The target is a DUF2452 domain-containing protein from Methylotuvimicrobium. Its binding site is largely helical, with contributions from neighbouring loops and a strand.

Target sequence: MSSHGQSPNPQGKGLLPVLDALYSVTRGLNVPAKPLNRIADELFTSLFVLSSAIKFKPVLGQCYWLYRKPDGYRLSLIAPEQWPEAQSGLYVGQCELQNDLTWSLELSEGCLGNSVLMVEIARQREDFDRQLQVVDCIEDALPTYSETLPFYARVLASGLACSLGQSMYKRGITGLSYNQIQRREIANL

Starting design, a helical minibinder of 87 residues: DRSEAVRKIVEILESLEEEEFEELAELLEEYFEEHGANPIALRAVRMARELKRKGDEAEYAAFMLINLLSSENSAELLEYLREKARR

Modelled complex:
Amino acid sequence: MSSHGQSPNPQGKGLLPVLDALYSVTRGLNVPAKPLNRIADELFTSLFVLSSAIKFKPVLGQCYWLYRKPDGYRLSLIAPEQWPEAQSGLYVGQCELQNDLTWSLELSEGCLGNSVLMVEIARQREDFDRQLQVVDCIEDALPTYSETLPFYARVLASGLACSLGQSMYKRGITGLSYNQIQRREIANL
Amino acid sequence: DRSEAVRKIVEILESLEEEEFEELAELLEEYFEEHGANPIALRAVRMARELKRKGDEAEYAAFMLINLLSSENSAELLEYLREKARR
Repeated sequence: MSSHGQSPNPQGKGLLPVLDALYSVTRGLNVPAKPLNRIADELFTSLFVLSSAIKFKPVLGQCYWLYRKPDGYRLSLIAPEQWPEAQSGLYVGQCELQNDLTWSLELSEGCLGNSVLMVEIARQREDFDRQLQVVDCIEDALPTYSETLPFYARVLASGLACSLGQSMYKRGITGLSYNQIQRREIANL
Repeated sequence: DRSEAVRKIVEILESLEEEEFEELAELLEEYFEEHGANPIALRAVRMARELKRKGDEAEYAAFMLINLLSSENSAELLEYLREKARR
């Protein structure tokens, strides 16, 4: 038995160099203190993209393309110019998984000119805004972890909640309702 | 430079034995449980533990640790962790 060794770090004795390295890397970086309207826009956009069918591992900083088919929205690795039109469905816009684990979405000209799609998206935003305004604490609007979801759905939703939750914390608005935050942001003139 | 910070934290996490990472994560959980005003931070630590075990998700774990460590009062957290690590 050559292994007389204890665990590599009994009671954390070996962690001091690791802690110093982590703080050295993170010193000077800041989680953005985002105003409520920016948090709401990013949360809605991210939830909208995450409600689509995603059948691949998204990569930070990469672009993907969102399509509307009769059975719902789908996120694809394939750009609209690379599909036969009959197979792609209606092109909604270009997405990016950003380095803070939020999603961006740039709506296509075709989507912007499609009144049926735009009404559908607007209704979803109105429903989101209503939910945001009725939660007791703003962080309750963040997605909850669910073990019943597929792994990447859990990971993406959890990353989003972590990112915007830390922005809420850094902004000092955790524990406050939407209306309380609105009053505070108006008073910051 | 945030992308560079993510890259460096991924290197640190990948250099750790699984027991070392678990000890770090346990100390962070203890801190946020004892200072219980920040349930978002506690959730972030727990997810980072799960992502580290999955290997391929080290970037997401690094991102969550960056957000956590950048949003807290680093002097108080660091002293707590150093004190616990010496025991």

One part of the target site offers the nonpolar side chains of Leu15, Val18, Leu19 and Leu22, along with Tyr23. Another runs from Tyr145 to Lys170 and mixes nonpolar and polar groups, while Lys57, Leu60 and Asn99 to Leu101 add further surface. Every structure and binding outcome described here is predicted by computer rather than measured. Each variant is compared with its parent, the best design so far, and all mutations are in the binder.

Problem: A variant has isoleucine in place of Glu57, methionine in place of Glu59 and alanine in place of Leu78. In the parent, Glu57 forms a salt bridge with target Lys57 and touches target Phe151, Glu59 meets target Leu60, and Leu78 rests on target Tyr23. What happens?

Solution: The variant is predicted to bind worse and is dropped. Ile57 makes no steady contact, Met59 touches target Lys57, and Ala78 still reaches target Tyr23. The lost salt bridge and the smaller side chain at 78 may both contribute.

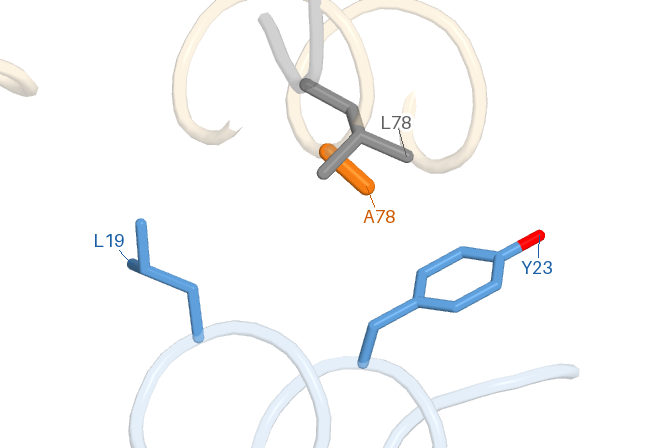
Alanine in place of Leu78 near target Leu19 and Tyr23, with the old side chain gray, the new one orange and target residues blue. Dashes in these pictures mark polar contacts in a single prediction; only those that persist from model to model count as bonds in the text.

Problem: Asn67, in the binder's fourth helix, lies against target Gln166. What does aspartate in place of Asn67 do?

Solution: The modelled interface improves, and this variant becomes the parent. Asp67 touches target Ser163 and forms a salt bridge with target Lys170, while binder Glu59 gains one with target Lys57. Adding a complementary charge with little change in shape probably helps.

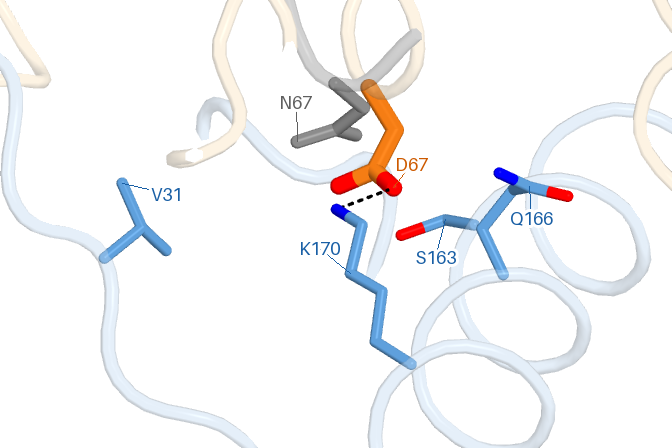
Aspartate in place of Asn67, with target Val31, Ser163, Gln166 and Lys170.

Problem: The binder's first residue only grazes target Leu29. Does glutamate in place of Asp1 matter?

Solution: The mutation is predicted to be neutral and is not kept. Glu1 retains the same charge and marginal contact, which likely explains the result.

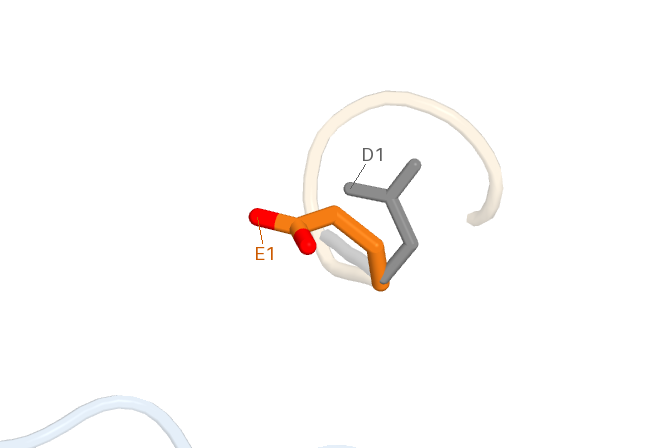
Glutamate in place of Asp1, with no target residue near enough to be drawn.

Problem: Met64, in the binder's fourth helix, sits against target Val155, Ser158 and Gly159. How does histidine in place of Met64 fare?

Solution: It is predicted to be beneficial and is carried forward. His64 fits against target Ser158, Gly159 and Cys162, hydrogen bonding to Ser158 and the backbone of Gly159. These small residues seem to leave polar atoms accessible, which a histidine ring can both cover and pair with.

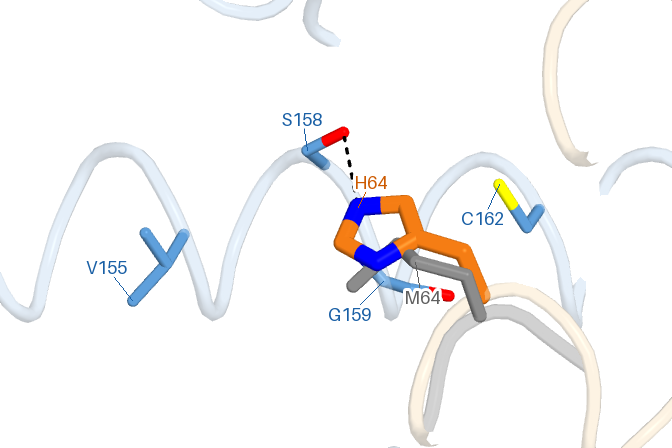
Histidine in place of Met64, with target Val155, Ser158, Gly159 and Cys162.

Problem: Binder His64 now hydrogen bonds to target Ser158 and Gly159. What follows from leucine in place of His64?

Solution: The modelled interface deteriorates sharply, so histidine stays. Leu64 touches only target Ser158. Its branched side chain cannot hydrogen bond and apparently covers this patch less well than either histidine or methionine.

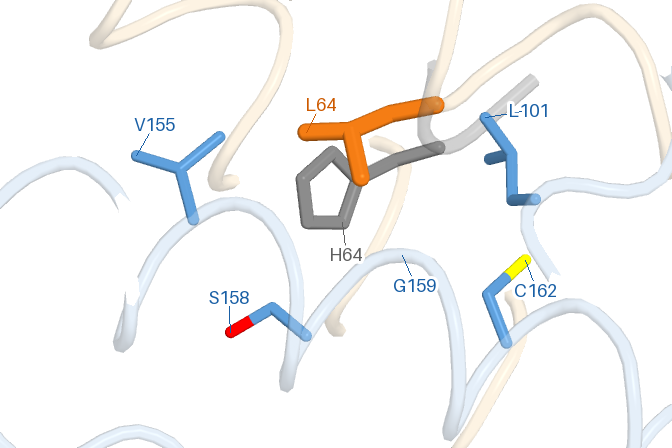
Leucine in place of His64, with target Leu101, Val155, Ser158, Gly159 and Cys162.

Problem: Glu20, in the binder's second helix, brushes target Leu15. What is the effect of glutamine in place of Glu20?

Solution: Predicted binding is about the same, and the parent stands. Gln20 hydrogen bonds to target Asn9, but such a bond may gain little over bonding to water.

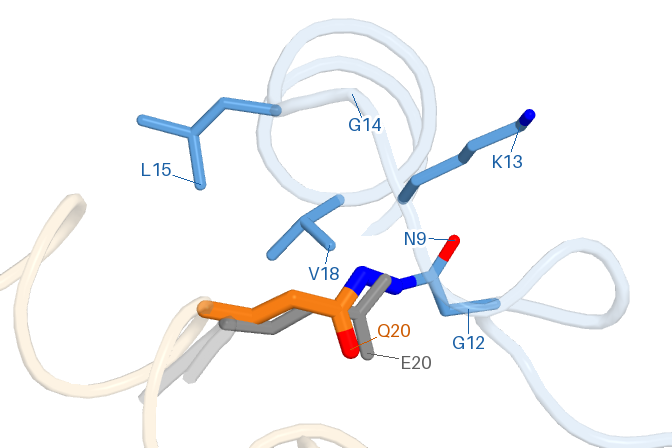
Glutamine in place of Glu20, with target Asn9, Lys13, Gly14 and Leu15.

Problem: A variant combines glycine in place of Ala44, aspartate in place of Ala75 and phenylalanine in place of Leu78. Ala44, in the third helix, touches target Cys162. In the fifth, Ala75 meets target Tyr23 and Arg27, and Leu78 meets target Leu22, Tyr23 and Thr26. How does it compare?

Solution: It is predicted to bind better, and all three mutations enter the parent. Gly44 scarcely reaches target Cys162, Asp75 hydrogen bonds to target Tyr23, and Phe78 spans target Leu19, Leu22 and Tyr23. Binder Arg2 also gains contacts with target Asn99 and Asp100. An aromatic ring plausibly suits the nonpolar helix face, though no single mutation can be credited.

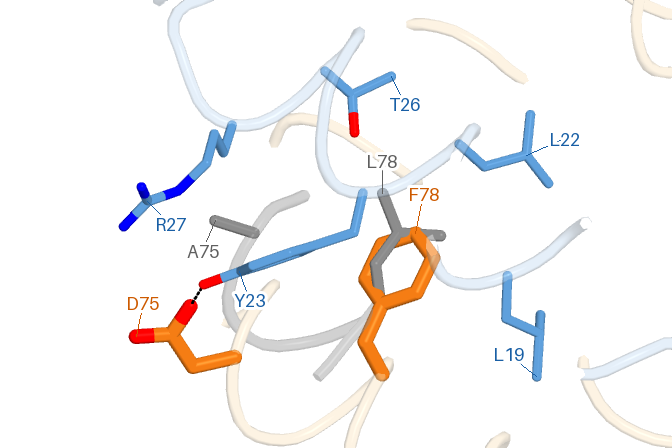
Phenylalanine in place of Leu78 and aspartate in place of Ala75, with target Leu19, Leu22, Tyr23, Thr26 and Arg27.

Problem: Glu72, in a binder loop, leans on target Lys170. What about threonine in place of Glu72?

Solution: The modelled interface is about as good as before, and glutamate stays. Thr72 hardly reaches the lysine, suggesting that this contact contributes little.

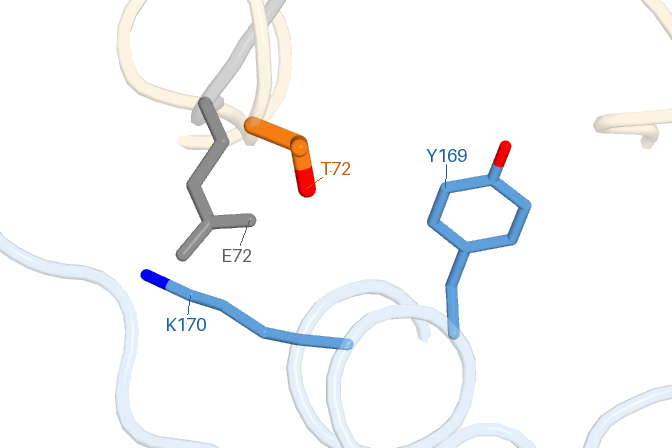
Threonine in place of Glu72, with target Tyr169 and Lys170.

Problem: Consider methionine in place of Arg2, valine in place of Ala5 and asparagine in place of Arg43. In the first helix, Arg2 hydrogen bonds to the backbone of target Asn99 and touches target Asp100, while Ala5 meets target Leu29. Arg43, in the third, grazes target Glu139 and Asp140. What results?

Solution: The variant is predicted to bind much worse and is discarded. The binder shifts on the target, with Met2 against target Leu29 and Asn99, Val5 against target Val25 and Leu29, and Asn43 making only faint contacts. The lost hydrogen bond, extra bulk at position 5 or removal of positive charges near acidic residues could each be responsible.

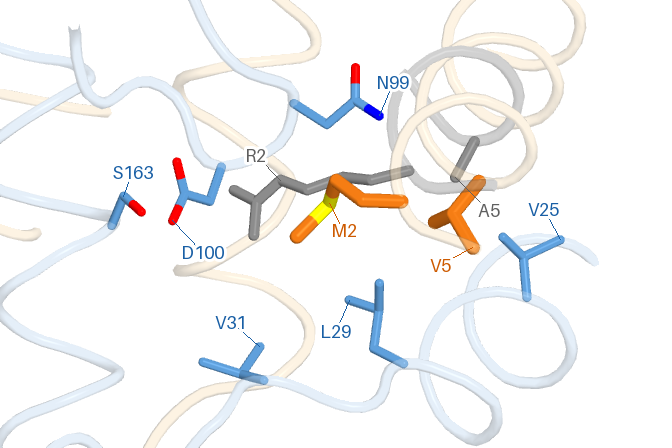
Methionine in place of Arg2 and valine in place of Ala5, with target Val25, Leu29, Asn99 and Asp100.

Problem: Leu51, in the binder's third helix, rests against target Tyr145. What does glycine in place of Leu51 do?

Solution: This is predicted to be strongly deleterious, so leucine remains. Gly51 has no lasting target contact, and binder Lys54 loses its salt bridge to target Glu147. Glycine probably leaves a nonpolar gap and may loosen the helix.

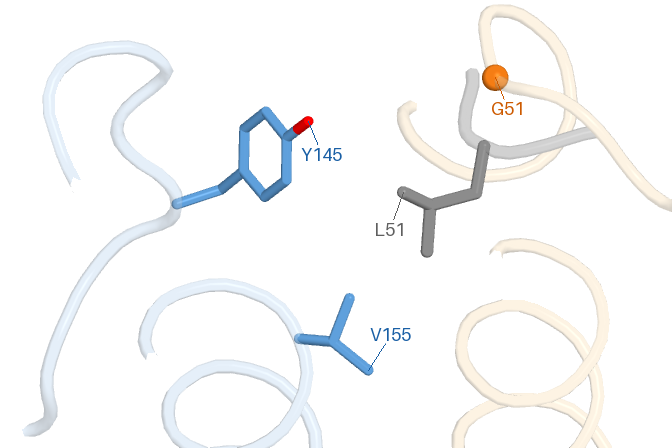
Glycine in place of Leu51, with target Tyr145 and Val155.

Problem: Further along that helix, binder Lys54 pairs with target Glu147. How does asparagine in place of Lys54 fare?

Solution: It is predicted to be neutral and is not adopted. Asn54 makes no steady contact, so the salt bridge appears dispensable.

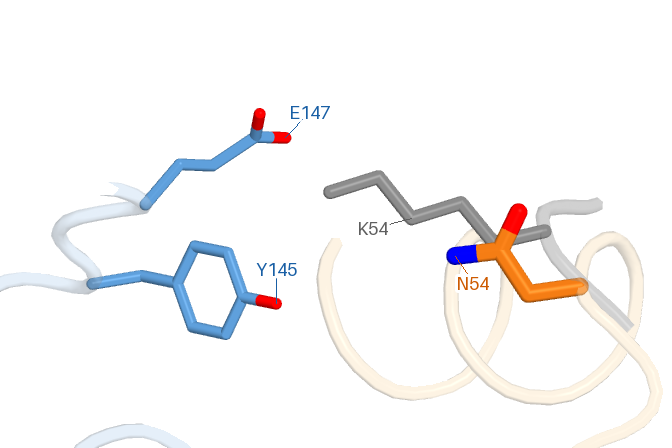
Asparagine in place of Lys54, with target Tyr145 and Glu147.

Problem: Ala41, early in the binder's third helix, just reaches target Gln166. What happens with lysine in place of Ala41?

Solution: The modelled interface deteriorates, and the parent is kept. Lys41 still only skims target Gln166, while binder Asn38 loses contact with target Tyr169. The long side chain may disturb nearby packing.

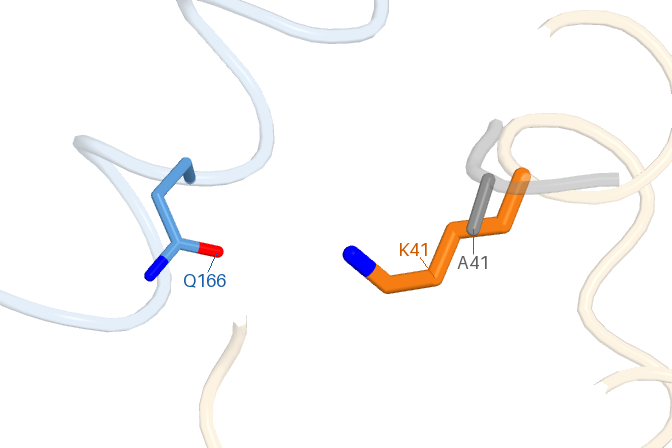
Lysine in place of Ala41 near target Gln166, with the parent binder overlaid on the new pose.

Problem: A variant carries methionine in place of Leu16, glutamine in place of Glu20 and aspartate in place of Asn73. In the binder's loops, Leu16 touches target Val18 and Asn73 has no steady partner, while Glu20 brushes target Gly14 and Leu15. What is the outcome?

Solution: Together the mutations are predicted to be beneficial, and all are kept. Met16 still touches target Val18, Gln20 hydrogen bonds to the backbone of target Lys13 and Gly14, and Asp73 remains unpartnered. Gln20 alone is neutral in an earlier parent, so the contacts do not settle which mutation matters.

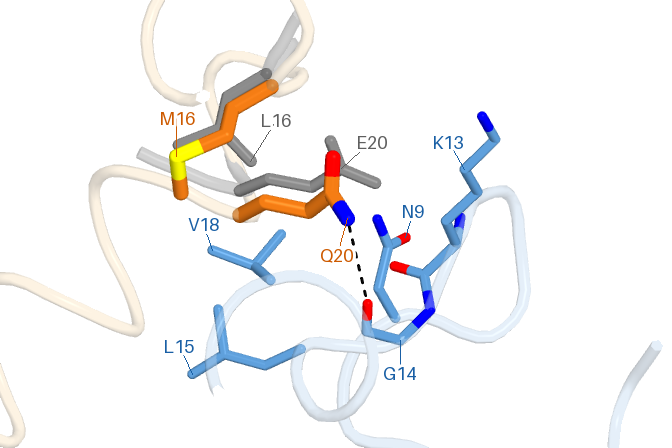
Glutamine in place of Glu20 and methionine in place of Leu16, with target Lys13, Gly14, Leu15 and Val18.

Problem: Asn38, in the loop before the binder's third helix, hydrogen bonds to target Gln166 and touches target Tyr169. What does proline in place of Asn38 bring?

Solution: The variant is predicted to bind far worse and is set aside. Pro38 touches target Thr174 instead, and binder Ile40 and Leu51 lose contact with target Glu139 and Tyr145, respectively. Proline lacks the hydrogen-bonding side chain, and its rigidity may reposition the helix.

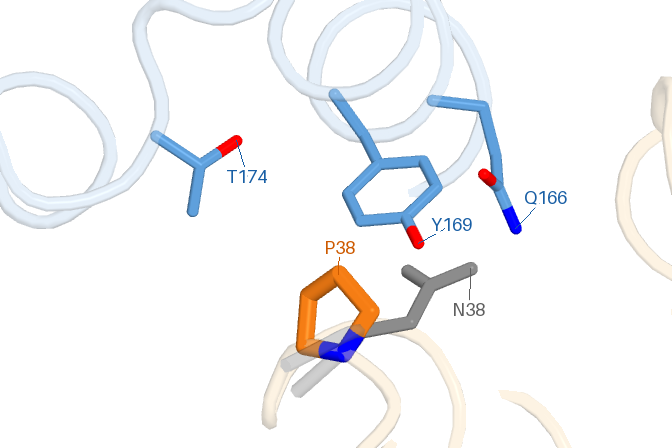
Proline in place of Asn38, with target Gln166, Tyr169 and Thr174.

Problem: Take aspartate in place of Leu51, isoleucine in place of Phe63 and glutamate in place of Phe78. Leu51 touches target Tyr145 and Val155; Phe63, in the fourth helix, meets target Leu60, Leu101 and Leu156; and Phe78 covers target Leu19, Leu22 and Tyr23. How does the interface respond?

Solution: The modelled interface deteriorates greatly, and no mutation is kept. Asp51 has no steady contact, Ile63 misses target Leu156, and Glu78 keeps target Tyr23 but trades both leucines for a salt bridge with target Arg27. Lost nonpolar packing is the likely cost, though each mutation's share is unknown.

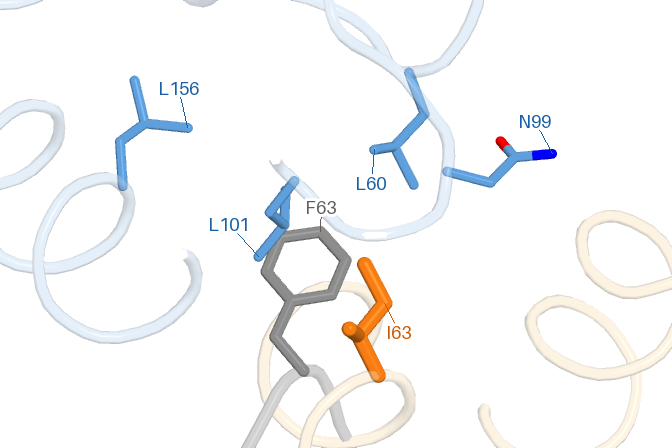
Isoleucine in place of Phe63, with target Leu60, Asn99, Leu101 and Leu156.

Problem: Binder Ala41 makes only light contact with target Gln166. What about glycine in place of Ala41?

Solution: The mutation is predicted to be highly deleterious, and alanine stays. Gly41 has no steady target contact, and binder Leu51 parts from target Tyr145. Since lysine also fares worse, this position may need a side chain that is both small and helix-favoring; direct contacts alone do not explain it.

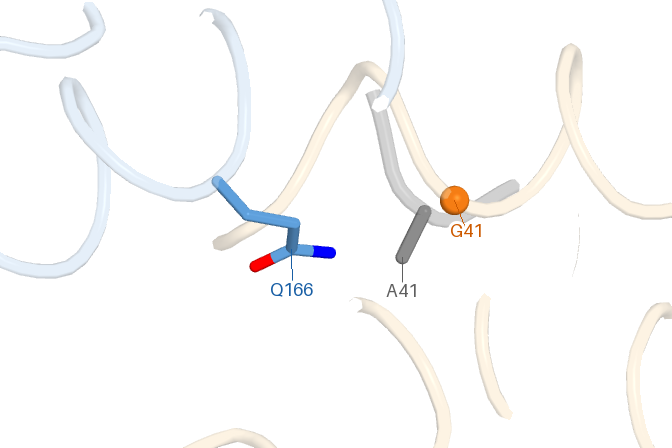
Glycine in place of Ala41, with target Gln166.

The best design overall carries Met16, Gln20, Gly44, His64, Asp67, Asp73, Asp75 and Phe78. It is predicted to bind far better than the starting design, with a confidently modelled interface.

Final sequence: DRSEAVRKIVEILESMEEEQFEELAELLEEYFEEHGANPIALRGVRMARELKRKGDEAEYAAFHLIDLLSSEDSDELFEYLREKARR

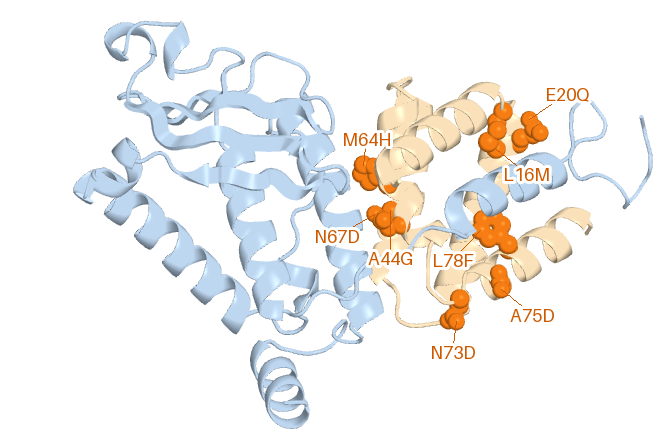
The final complex, with the target pale blue, the binder pale orange and side chains that differ from the start as orange spheres.

For this target, the predictions favor large nonpolar binder side chains at three patches: Leu51 on target Tyr145 and Val155, Phe63 among target Leu60, Leu101 and Leu156, and Phe78 across target Leu19, Leu22 and Tyr23. Evidence for the phenylalanines, as for binder Arg2 and Asp75, comes only from combined mutations. Single mutations support histidine at 64, bonding to target Ser158 and Gly159, and asparagine at 38, bonding to target Gln166. They also support aspartate at 67, although its salt bridge is absent from the final model.

The predictions tolerate the substitutions tried at binder positions 1, 54 and 72. They argue against leucine at 64, proline at 38, glycine or lysine in place of Ala41, and shrinking or charging the nonpolar anchors.